Replacements in a nanobody against a molybdopterin synthase sulfur carrier subunit

The target is the molybdopterin synthase sulfur carrier subunit from Chloroflexota: MNTQSNESKPANNRLDNYDSVTIELFGTARLLAGKNKISITYDNPTHLWELLRKLADIEPKLVGIVISNDRNSLTKSFILNLNGDRFVTDMNEVVVSGDNVLIFSSQSGG

The starting nanobody, numbered sequentially like the target, is: QVQLVESGGGLVQVGGSLRLSCVVSGSVSNMFLMGWYRQAPGKRREMVADIFGDGITDYAGSVKGRFTISRDNAKKTSYLQMNNVKPEDTGVYYCRLLSGRNYWGQGTQVTVSS

Predicted starting complex, target first:
Amino acid sequence: MNTQSNESKPANNRLDNYDSVTIELFGTARLLAGKNKISITYDNPTHLWELLRKLADIEPKLVGIVISNDRNSLTKSFILNLNGDRFVTDMNEVVVSGDNVLIFSSQSGG
Amino acid sequence: QVQLVESGGGLVQVGGSLRLSCVVSGSVSNMFLMGWYRQAPGKRREMVADIFGDGITDYAGSVKGRFTISRDNAKKTSYLQMNNVKPEDTGVYYCRLLSGRNYWGQGTQVTVSS
Repeated sequence: MNTQSNESKPANNRLDNYDSVTIELFGTARLLAGKNKISITYDNPTHLWELLRKLADIEPKLVGIVISNDRNSLTKSFILNLNGDRFVTDMNEVVVSGDNVLIFSSQSGG
Repeated sequence: QVQLVESGGGLVQVGGSLRLSCVVSGSVSNMFLMGWYRQAPGKRREMVADIFGDGITDYAGSVKGRFTISRDNAKKTSYLQMNNVKPEDTGVYYCRLLSGRNYWGQGTQVTVSS
């Protein structure tokens, strides 16, 4: 019956690639991509600029609006947060499997 | 140790209103993003609304204009005000917190009856 040891199990085996990073897109970036999540596989370790280039290959509609034309950074209207912990402007930062990279615009009045 | 507890679900008539709450317990250093997702039977879990610590929001197109997400940082609580509900709003609603990692609630059932 309703046993106390029936605590929530860790998330089920999602068929995640252990070498993947999750990119979450919000606002304009989400609308342009048509999806809110993208998993990107890569060789570890990977720099953020490498991740952005792979994202640009997967979602070319983001280039010029969200991702800079040289594909090495975000445009000035977009910011990046790692894991909900910190904002990042240095695209040489290293990300690892299991990280969440959040990309969103700063909204200023509508 | 972090737990998210949803409440406020239940039966609501088409066109009616319902308010969901999600309380975060345990130690979190930063409630960067709180959100609500939902899952109807036989469908994938979908984003409904997100709210950042500074109050900026993002909504799924299907609920924009009808649902409002808000948060009370002092009470470690997010709210989803559901107005003018439709049959397609039926599902299990899950609270999400992103603070270094994802935390999910166990869900609260919302059923829209005609």

All structures and binding effects here come from computation rather than measurement.

1. Problem: Is the Y59->A mutant predicted to bind worse than the parent, meaning the best design so far? Solution: Yes, it is worse, and the parent stays. Binder Y59, in CDR2, hydrogen-bonds to target R30 through its backbone, while the mutant has no reliable bound position. Alanine has the same backbone, so this contact does not explain the loss.

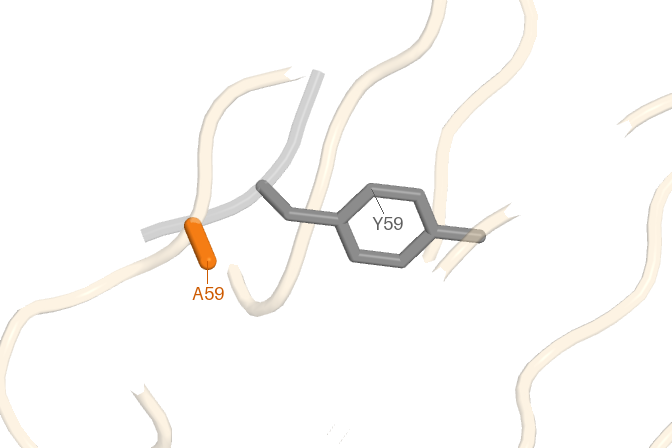
The Y59->A site, with no target residue near enough to draw; close-ups show old side chains in gray, new ones in orange and target residues in blue. In every panel, a dashed line is a polar contact in that particular model; some don't hold up in repeat predictions, and the text doesn't count them.

2. Problem: What verdict would you give S99->G + G100->R? Solution: Unfavourable; predicted binding goes down, and the pair is dropped. In CDR3, S99 only grazes target N83 and D85, but the G100 backbone hydrogen-bonds to both. The mutant cannot be placed with confidence. Arginine may crowd a close approach that glycine allows, though the two replacements are not separated.

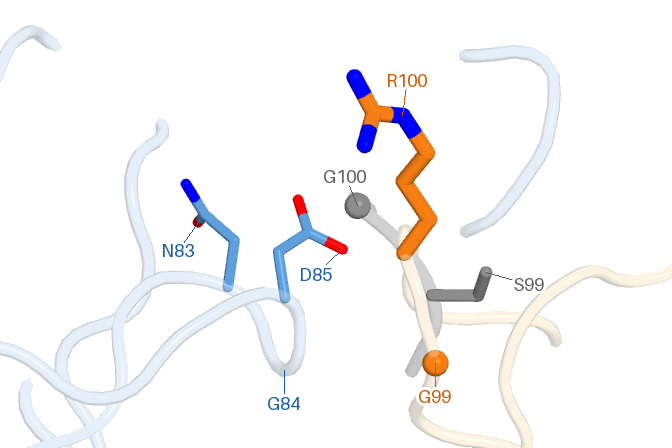
S99->G + G100->R beside target N83, G84 and D85.

3. Problem: Would T57->D + L98->S be considered affinity-maturing? Solution: No, it is predicted to erode affinity, so the parent stands. T57 in CDR2 has no lasting target contact, whereas L98 in CDR3 rests against target N83, G84 and L102. No dependable complex emerges. Exchanging leucine for small, polar serine plausibly removes useful packing, although the added charge could also matter.

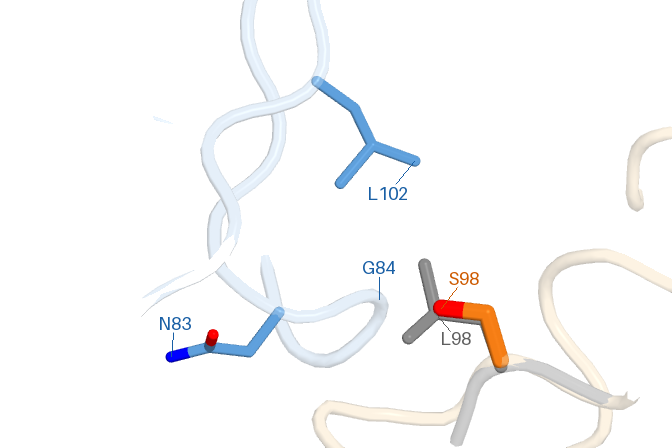
L98->S, overlaid on the parent's pose, with target N83, G84 and L102.

4. Problem: Tell me plainly whether D54->N helps or harms binding. Solution: It helps in the prediction, and this mutant becomes the parent. The replacement removes a negative charge from CDR2 with little change in shape. The binder shifts on the target, but neither residue holds a consistent contact, so the contacts leave the gain unexplained.

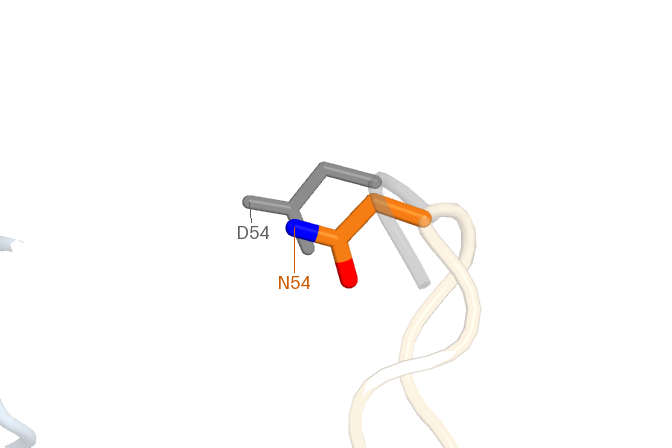
The D54->N site, with no target residue within drawing range.

5. Problem: Is F32->R + D50->N harmful or helpful to the complex? Solution: Very harmful to predicted binding, and it is discarded. F32 in CDR1 lies against target N81, G84, L102 and F104, and D50 in CDR2 against target F26. The mutant's placement is uncertain. Putting a charged, flexible arginine on this partly hydrophobic patch is the likelier cause, as aspartate to asparagine is a milder change.

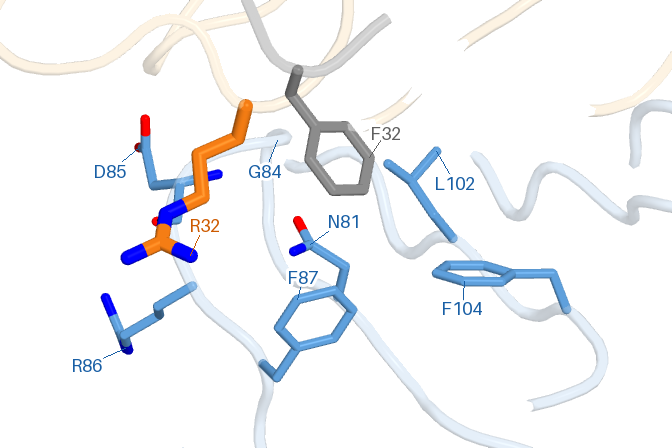
F32->R amid target N81, G84, F87, L102 and F104.

6. Problem: Is R96->H + G100->A expected to bind worse than the parent? Solution: Yes, far worse, and neither replacement is kept. In the parent's CDR3, R96 forms a salt bridge with target E24, and G100 makes a backbone-to-backbone hydrogen bond with target N83. The mutant yields no trustworthy pose. Histidine is shorter and mostly uncharged, and alanine restricts the backbone, so either could undo a polar anchor.

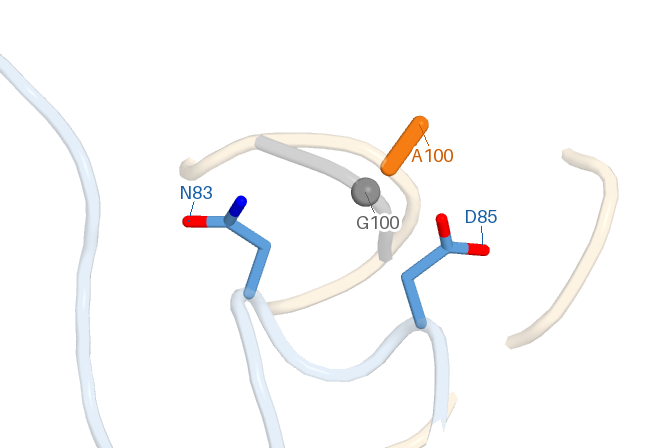
G100->A, overlaid on the parent's pose, near target N83 and D85.

7. Problem: What is your verdict on L98->H + G100->N? Solution: Strongly unfavourable; computed binding falls steeply, and the parent remains. Binder L98 covers target N83, G84 and L102, while G100 bonds to the N83 backbone. With both replaced, the binder has no convincing position. A polar ring may fit the leucine's site poorly, and asparagine adds bulk where the two backbones meet.

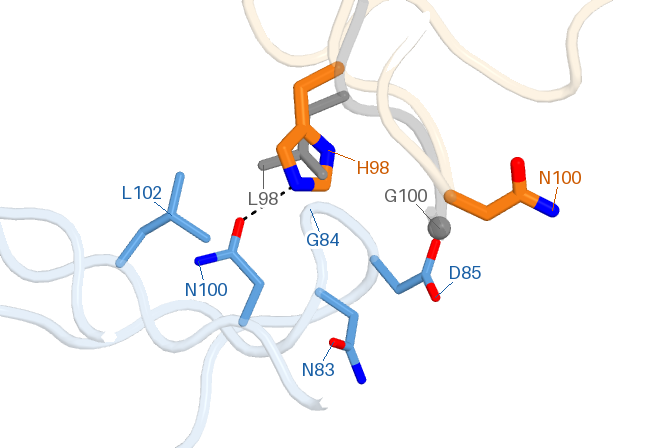
L98->H + G100->N with target N83, G84, D85, N100 and L102.

8. Problem: Would Y59->F + R101->M count as affinity maturation? Solution: No, predicted affinity stays about flat, and the parent is retained. F59 keeps the backbone hydrogen bond to target R30. In CDR3, R101 only brushes target N83, and M101 makes no regular contact. Neither the tyrosine hydroxyl nor the arginine charge seems to contribute much.

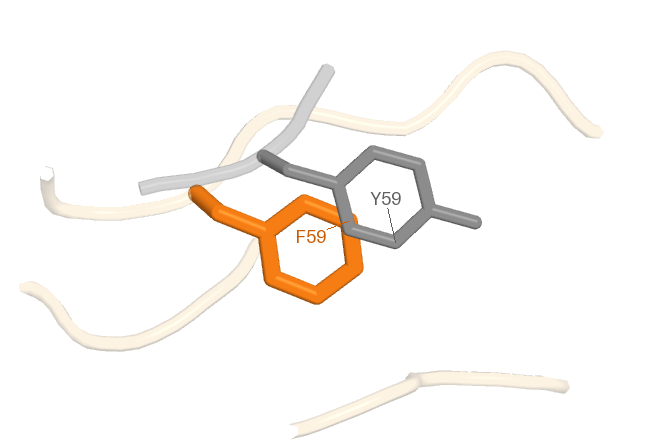
The Y59->F site, with no target residue close enough to show.

9. Problem: Plainly, does Y59->H help or harm binding? Solution: It is predicted to help, and H59 is carried forward. The smaller, more polar histidine makes the same backbone hydrogen bond to target R30 as tyrosine. No new contact accounts for the improvement.

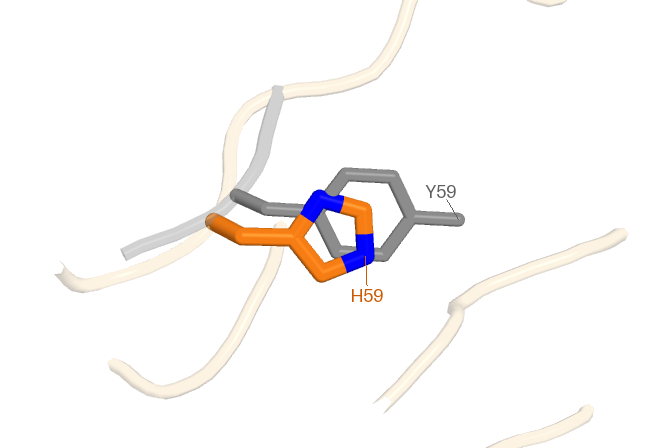
The Y59->H site, with no target residue near enough to appear.

10. Problem: Is F32->Y + F52->Y harmful or helpful to the complex? Solution: Severely harmful in the model, so both phenylalanines stay. Binder F32 contacts target N81, G84, F87, L102 and F104, and F52 in CDR2 meets target F26 and F104. Adding a hydroxyl to each leaves no reliable pose. One or both sites may lack the room or the polar partner that a hydroxyl needs.

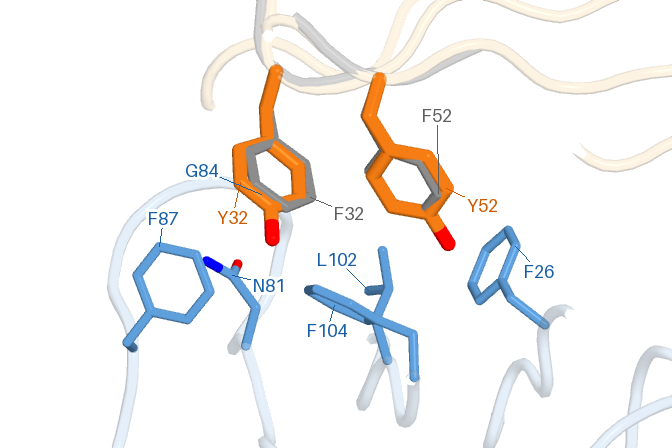
F32->Y + F52->Y, overlaid on the parent's pose, with target F26, N81, G84, F87, L102 and F104.

11. Problem: Is L33->Y + D50->V predicted to bind worse than the parent? Solution: No, it is better, and it becomes the new parent. Both positions keep their contact with target F26, and Y33 in CDR1 also reaches target L102. Valine plausibly suits the F26 ring better than a charged aspartate does, though its share is not isolated. Binder M47 and I56 gain packing on target F26 and F104 respectively, and binder N30 bonds to target D85. Meanwhile, binder F32 loses target G84 and L102, and binder N102 loses its hydrogen bond to target N100.

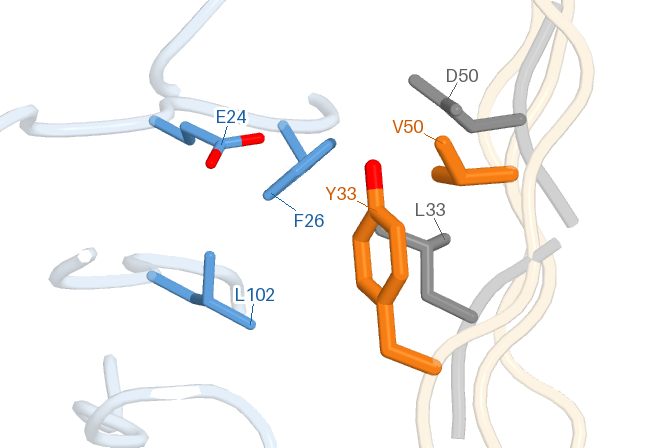
L33->Y + D50->V beside target E24, F26 and L102.

12. Problem: What verdict does F32->G + H59->W earn? Solution: Unfavourable; predicted binding drops, and the pair is set aside. F32 sits against target F87 and F104, whereas G32 only skims target G84. W59 keeps the backbone bond to target R30 and adds contact with target G109. The binder moves: its F52 trades target F26 for L102, and its N54 reaches target F87, but its N30 loses the bond to target G84. The new contacts probably cannot make up for the missing ring at 32.

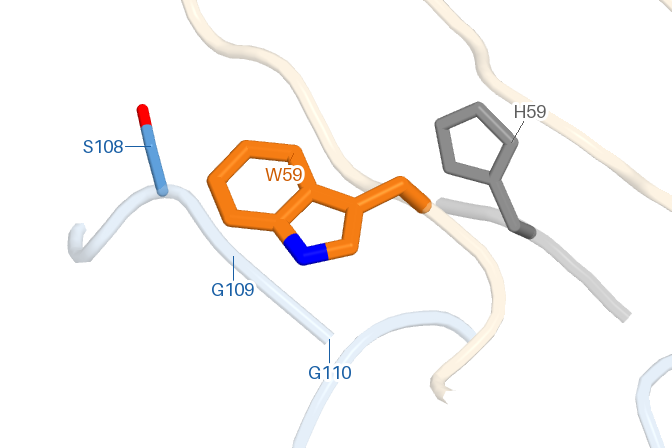
H59->W near target S108, G109 and G110.

13. Problem: Would Y33->L + I56->T be an affinity-maturing change? Solution: Yes, it matures predicted affinity, and both replacements are adopted. The restored L33 touches target F26 but not L102. In CDR2, I56 lies against target F104 and S108, while T56 instead hydrogen-bonds to the backbone of target G109. In the shifted pose, binder F32 regains target G84 and L102, and binder N102 again bonds to target N100, although binder N30 loses its bonds to target G84 and D85. The smaller leucine may give F32 room, and threonine may suit the exposed backbone of the target's tail.

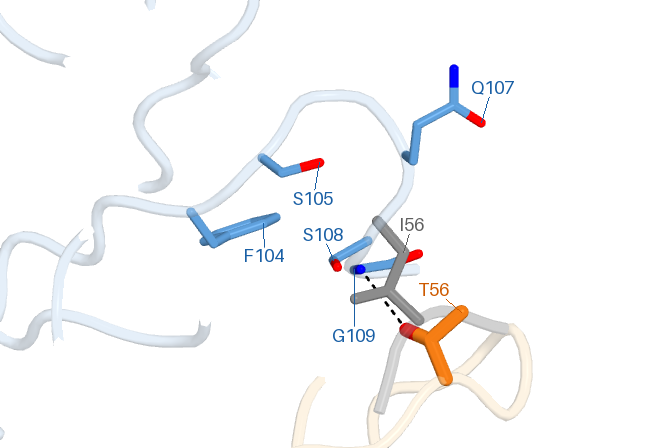
I56->T with target F104, S105, Q107, S108 and G109.

14. Problem: Tell me plainly whether H59->Y helps or harms binding. Solution: Neither, really; predicted binding is about level, and H59 stays. Both residues bond to target R30 through the backbone. Histidine's earlier advantage does not show in this parent, and the contacts do not reveal why.

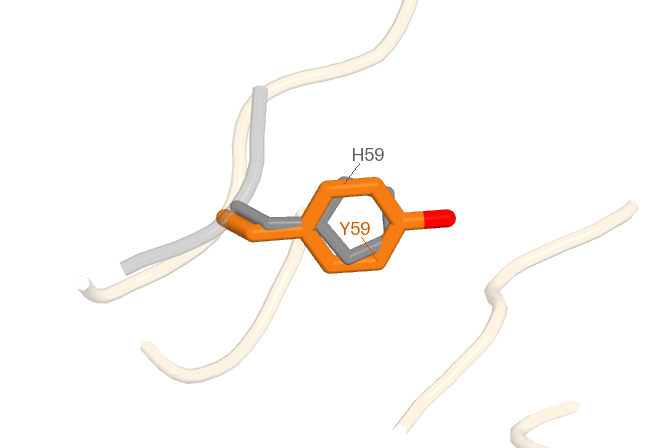
The H59->Y site, with no target residue close enough to draw.

15. Problem: Is F32->V + N54->S harmful or helpful to the complex? Solution: Very harmful to computed binding, so the parent is unchanged. F32 spans target N81, G84, F87, L102 and F104, of which V32 keeps only G84. Binder N54, now lying against target G109 and G110, gives way to a serine that touches target S108 and bonds to its backbone. The pose shifts, and binder D58 loses its packing on target F26. Valine appears too short to cover the patch, despite being hydrophobic.

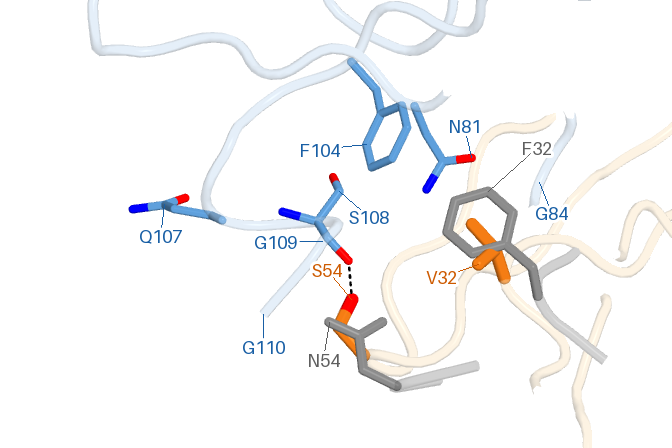
F32->V + N54->S with target N81, G84, F104 and Q107 through G110.

16. Problem: Is G53->S + S99->G expected to bind worse than the parent? Solution: No, it is better, and it takes over as parent. Position 53 in CDR2 has no persistent contact either way, and position 99 still only grazes target N83 and G84. Binder N30 recovers its hydrogen bond to the target G84 backbone, while binder N102 loses its bond to target N100. The benefit may come indirectly through loop shape. S99->G also appears in the losing second mutant, which casts more suspicion on G100->R there.

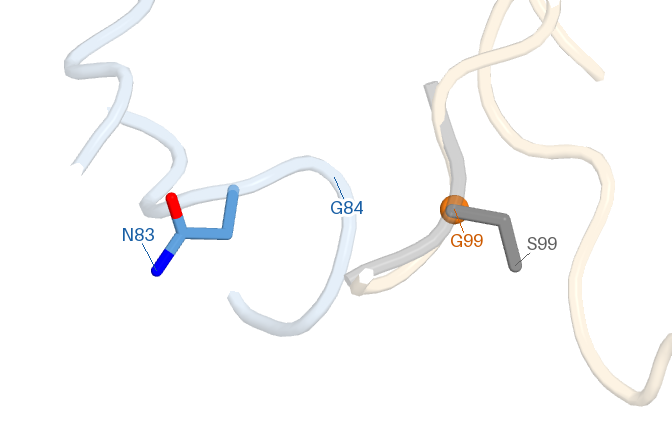
S99->G beside target N83 and G84.

17. Problem: What verdict would you give H59->D? Solution: Neutral; predicted binding is roughly flat, and H59 is kept. Aspartate preserves the backbone hydrogen bond to target R30, but its negative charge produces no salt bridge with that arginine. This is consistent with a side chain that points away from the target.

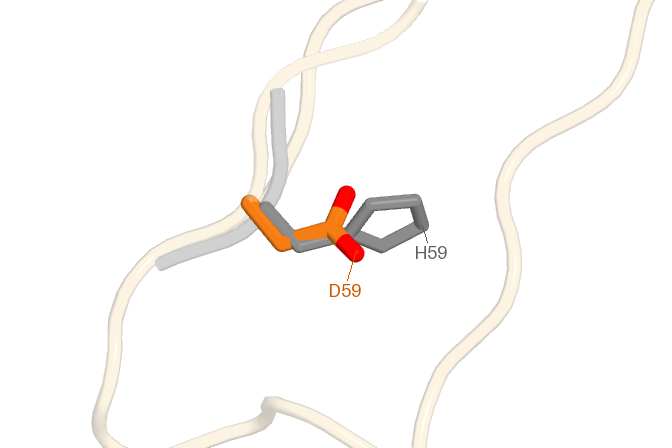
The H59->D site, with no target residue in drawing range.

18. Problem: Would F32->I + G100->M be considered affinity-maturing? Solution: No, it sharply erodes predicted affinity, and the parent stands. I32 retains target G84 and F87 but gives up N81, L102 and F104. M100 leans on target D85 and lacks glycine's backbone bond to target N83. As the pose shifts, binder L98 also loses target N83, and binder N30 moves its bond from target G84 to D85. Both replacements disturb the same stretch of the target, so either could drive the loss.

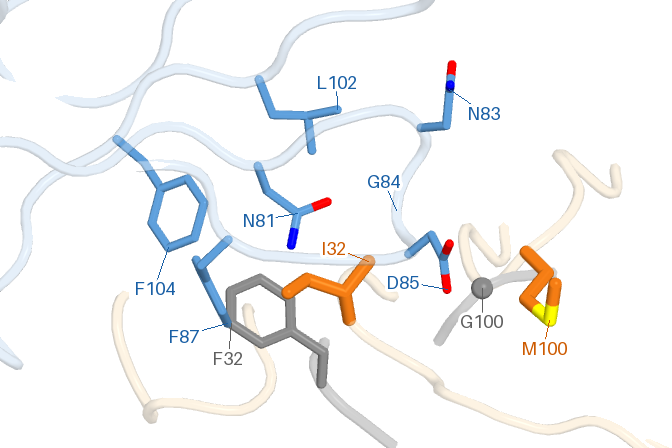
F32->I + G100->M with target N81, N83, G84, D85, F87, L102 and F104.

The best design overall is mutant 16, which carries D50->V + G53->S + D54->N + I56->T + Y59->H + S99->G relative to the start. It is predicted to bind far better than the starting nanobody, with a confidently modelled interface.

Its sequence is: QVQLVESGGGLVQVGGSLRLSCVVSGSVSNMFLMGWYRQAPGKRREMVAVIFSNGTTDHAGSVKGRFTISRDNAKKTSYLQMNNVKPEDTGVYYCRLLGGRNYWGQGTQVTVSS

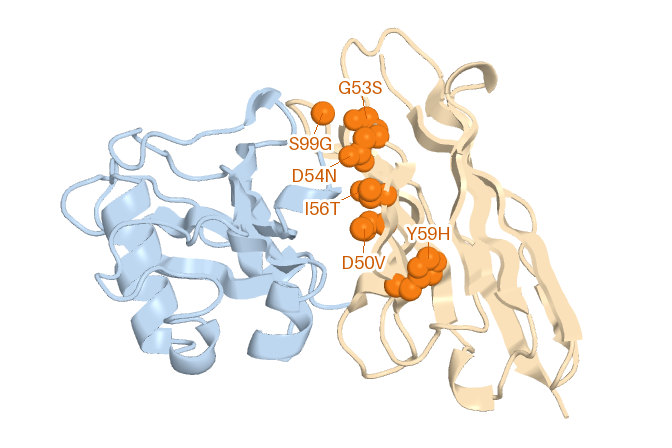
The whole final complex, with the target in pale blue, the binder in pale orange and the side chains that differ from the start as orange spheres.

For this target, the predictions favor a hydrophobic centre on its strands. Binder F32 covers target N81, G84, F87, L102 and F104, while binder L33, V50, F52 and framework M47 gather around target F26. Binder L98 adds nonpolar packing on target N83, G84 and L102.

Around that centre, the predictions favor complementary charges and backbone hydrogen bonds. Binder R96 pairs with target E24, and binder D58 pairs with target R30 while bonding to the G27 backbone. Binder N30 and G100 bond to the backbones of target G84 and N83 respectively. Neutral, polar N54 and T56 lie against the target's tail at G110 and S108. Position 59 works through its backbone and accepts histidine, tyrosine or aspartate, though alanine fares worse.

The predictions argue against shrinking F32 or making it more polar, making L98 polar, removing the charge of R96, or giving G100 a side chain. Each of these appears only in paired replacements, so the warnings are inferences, best supported at 32 and 100, where several different substitutes all come with a predicted loss.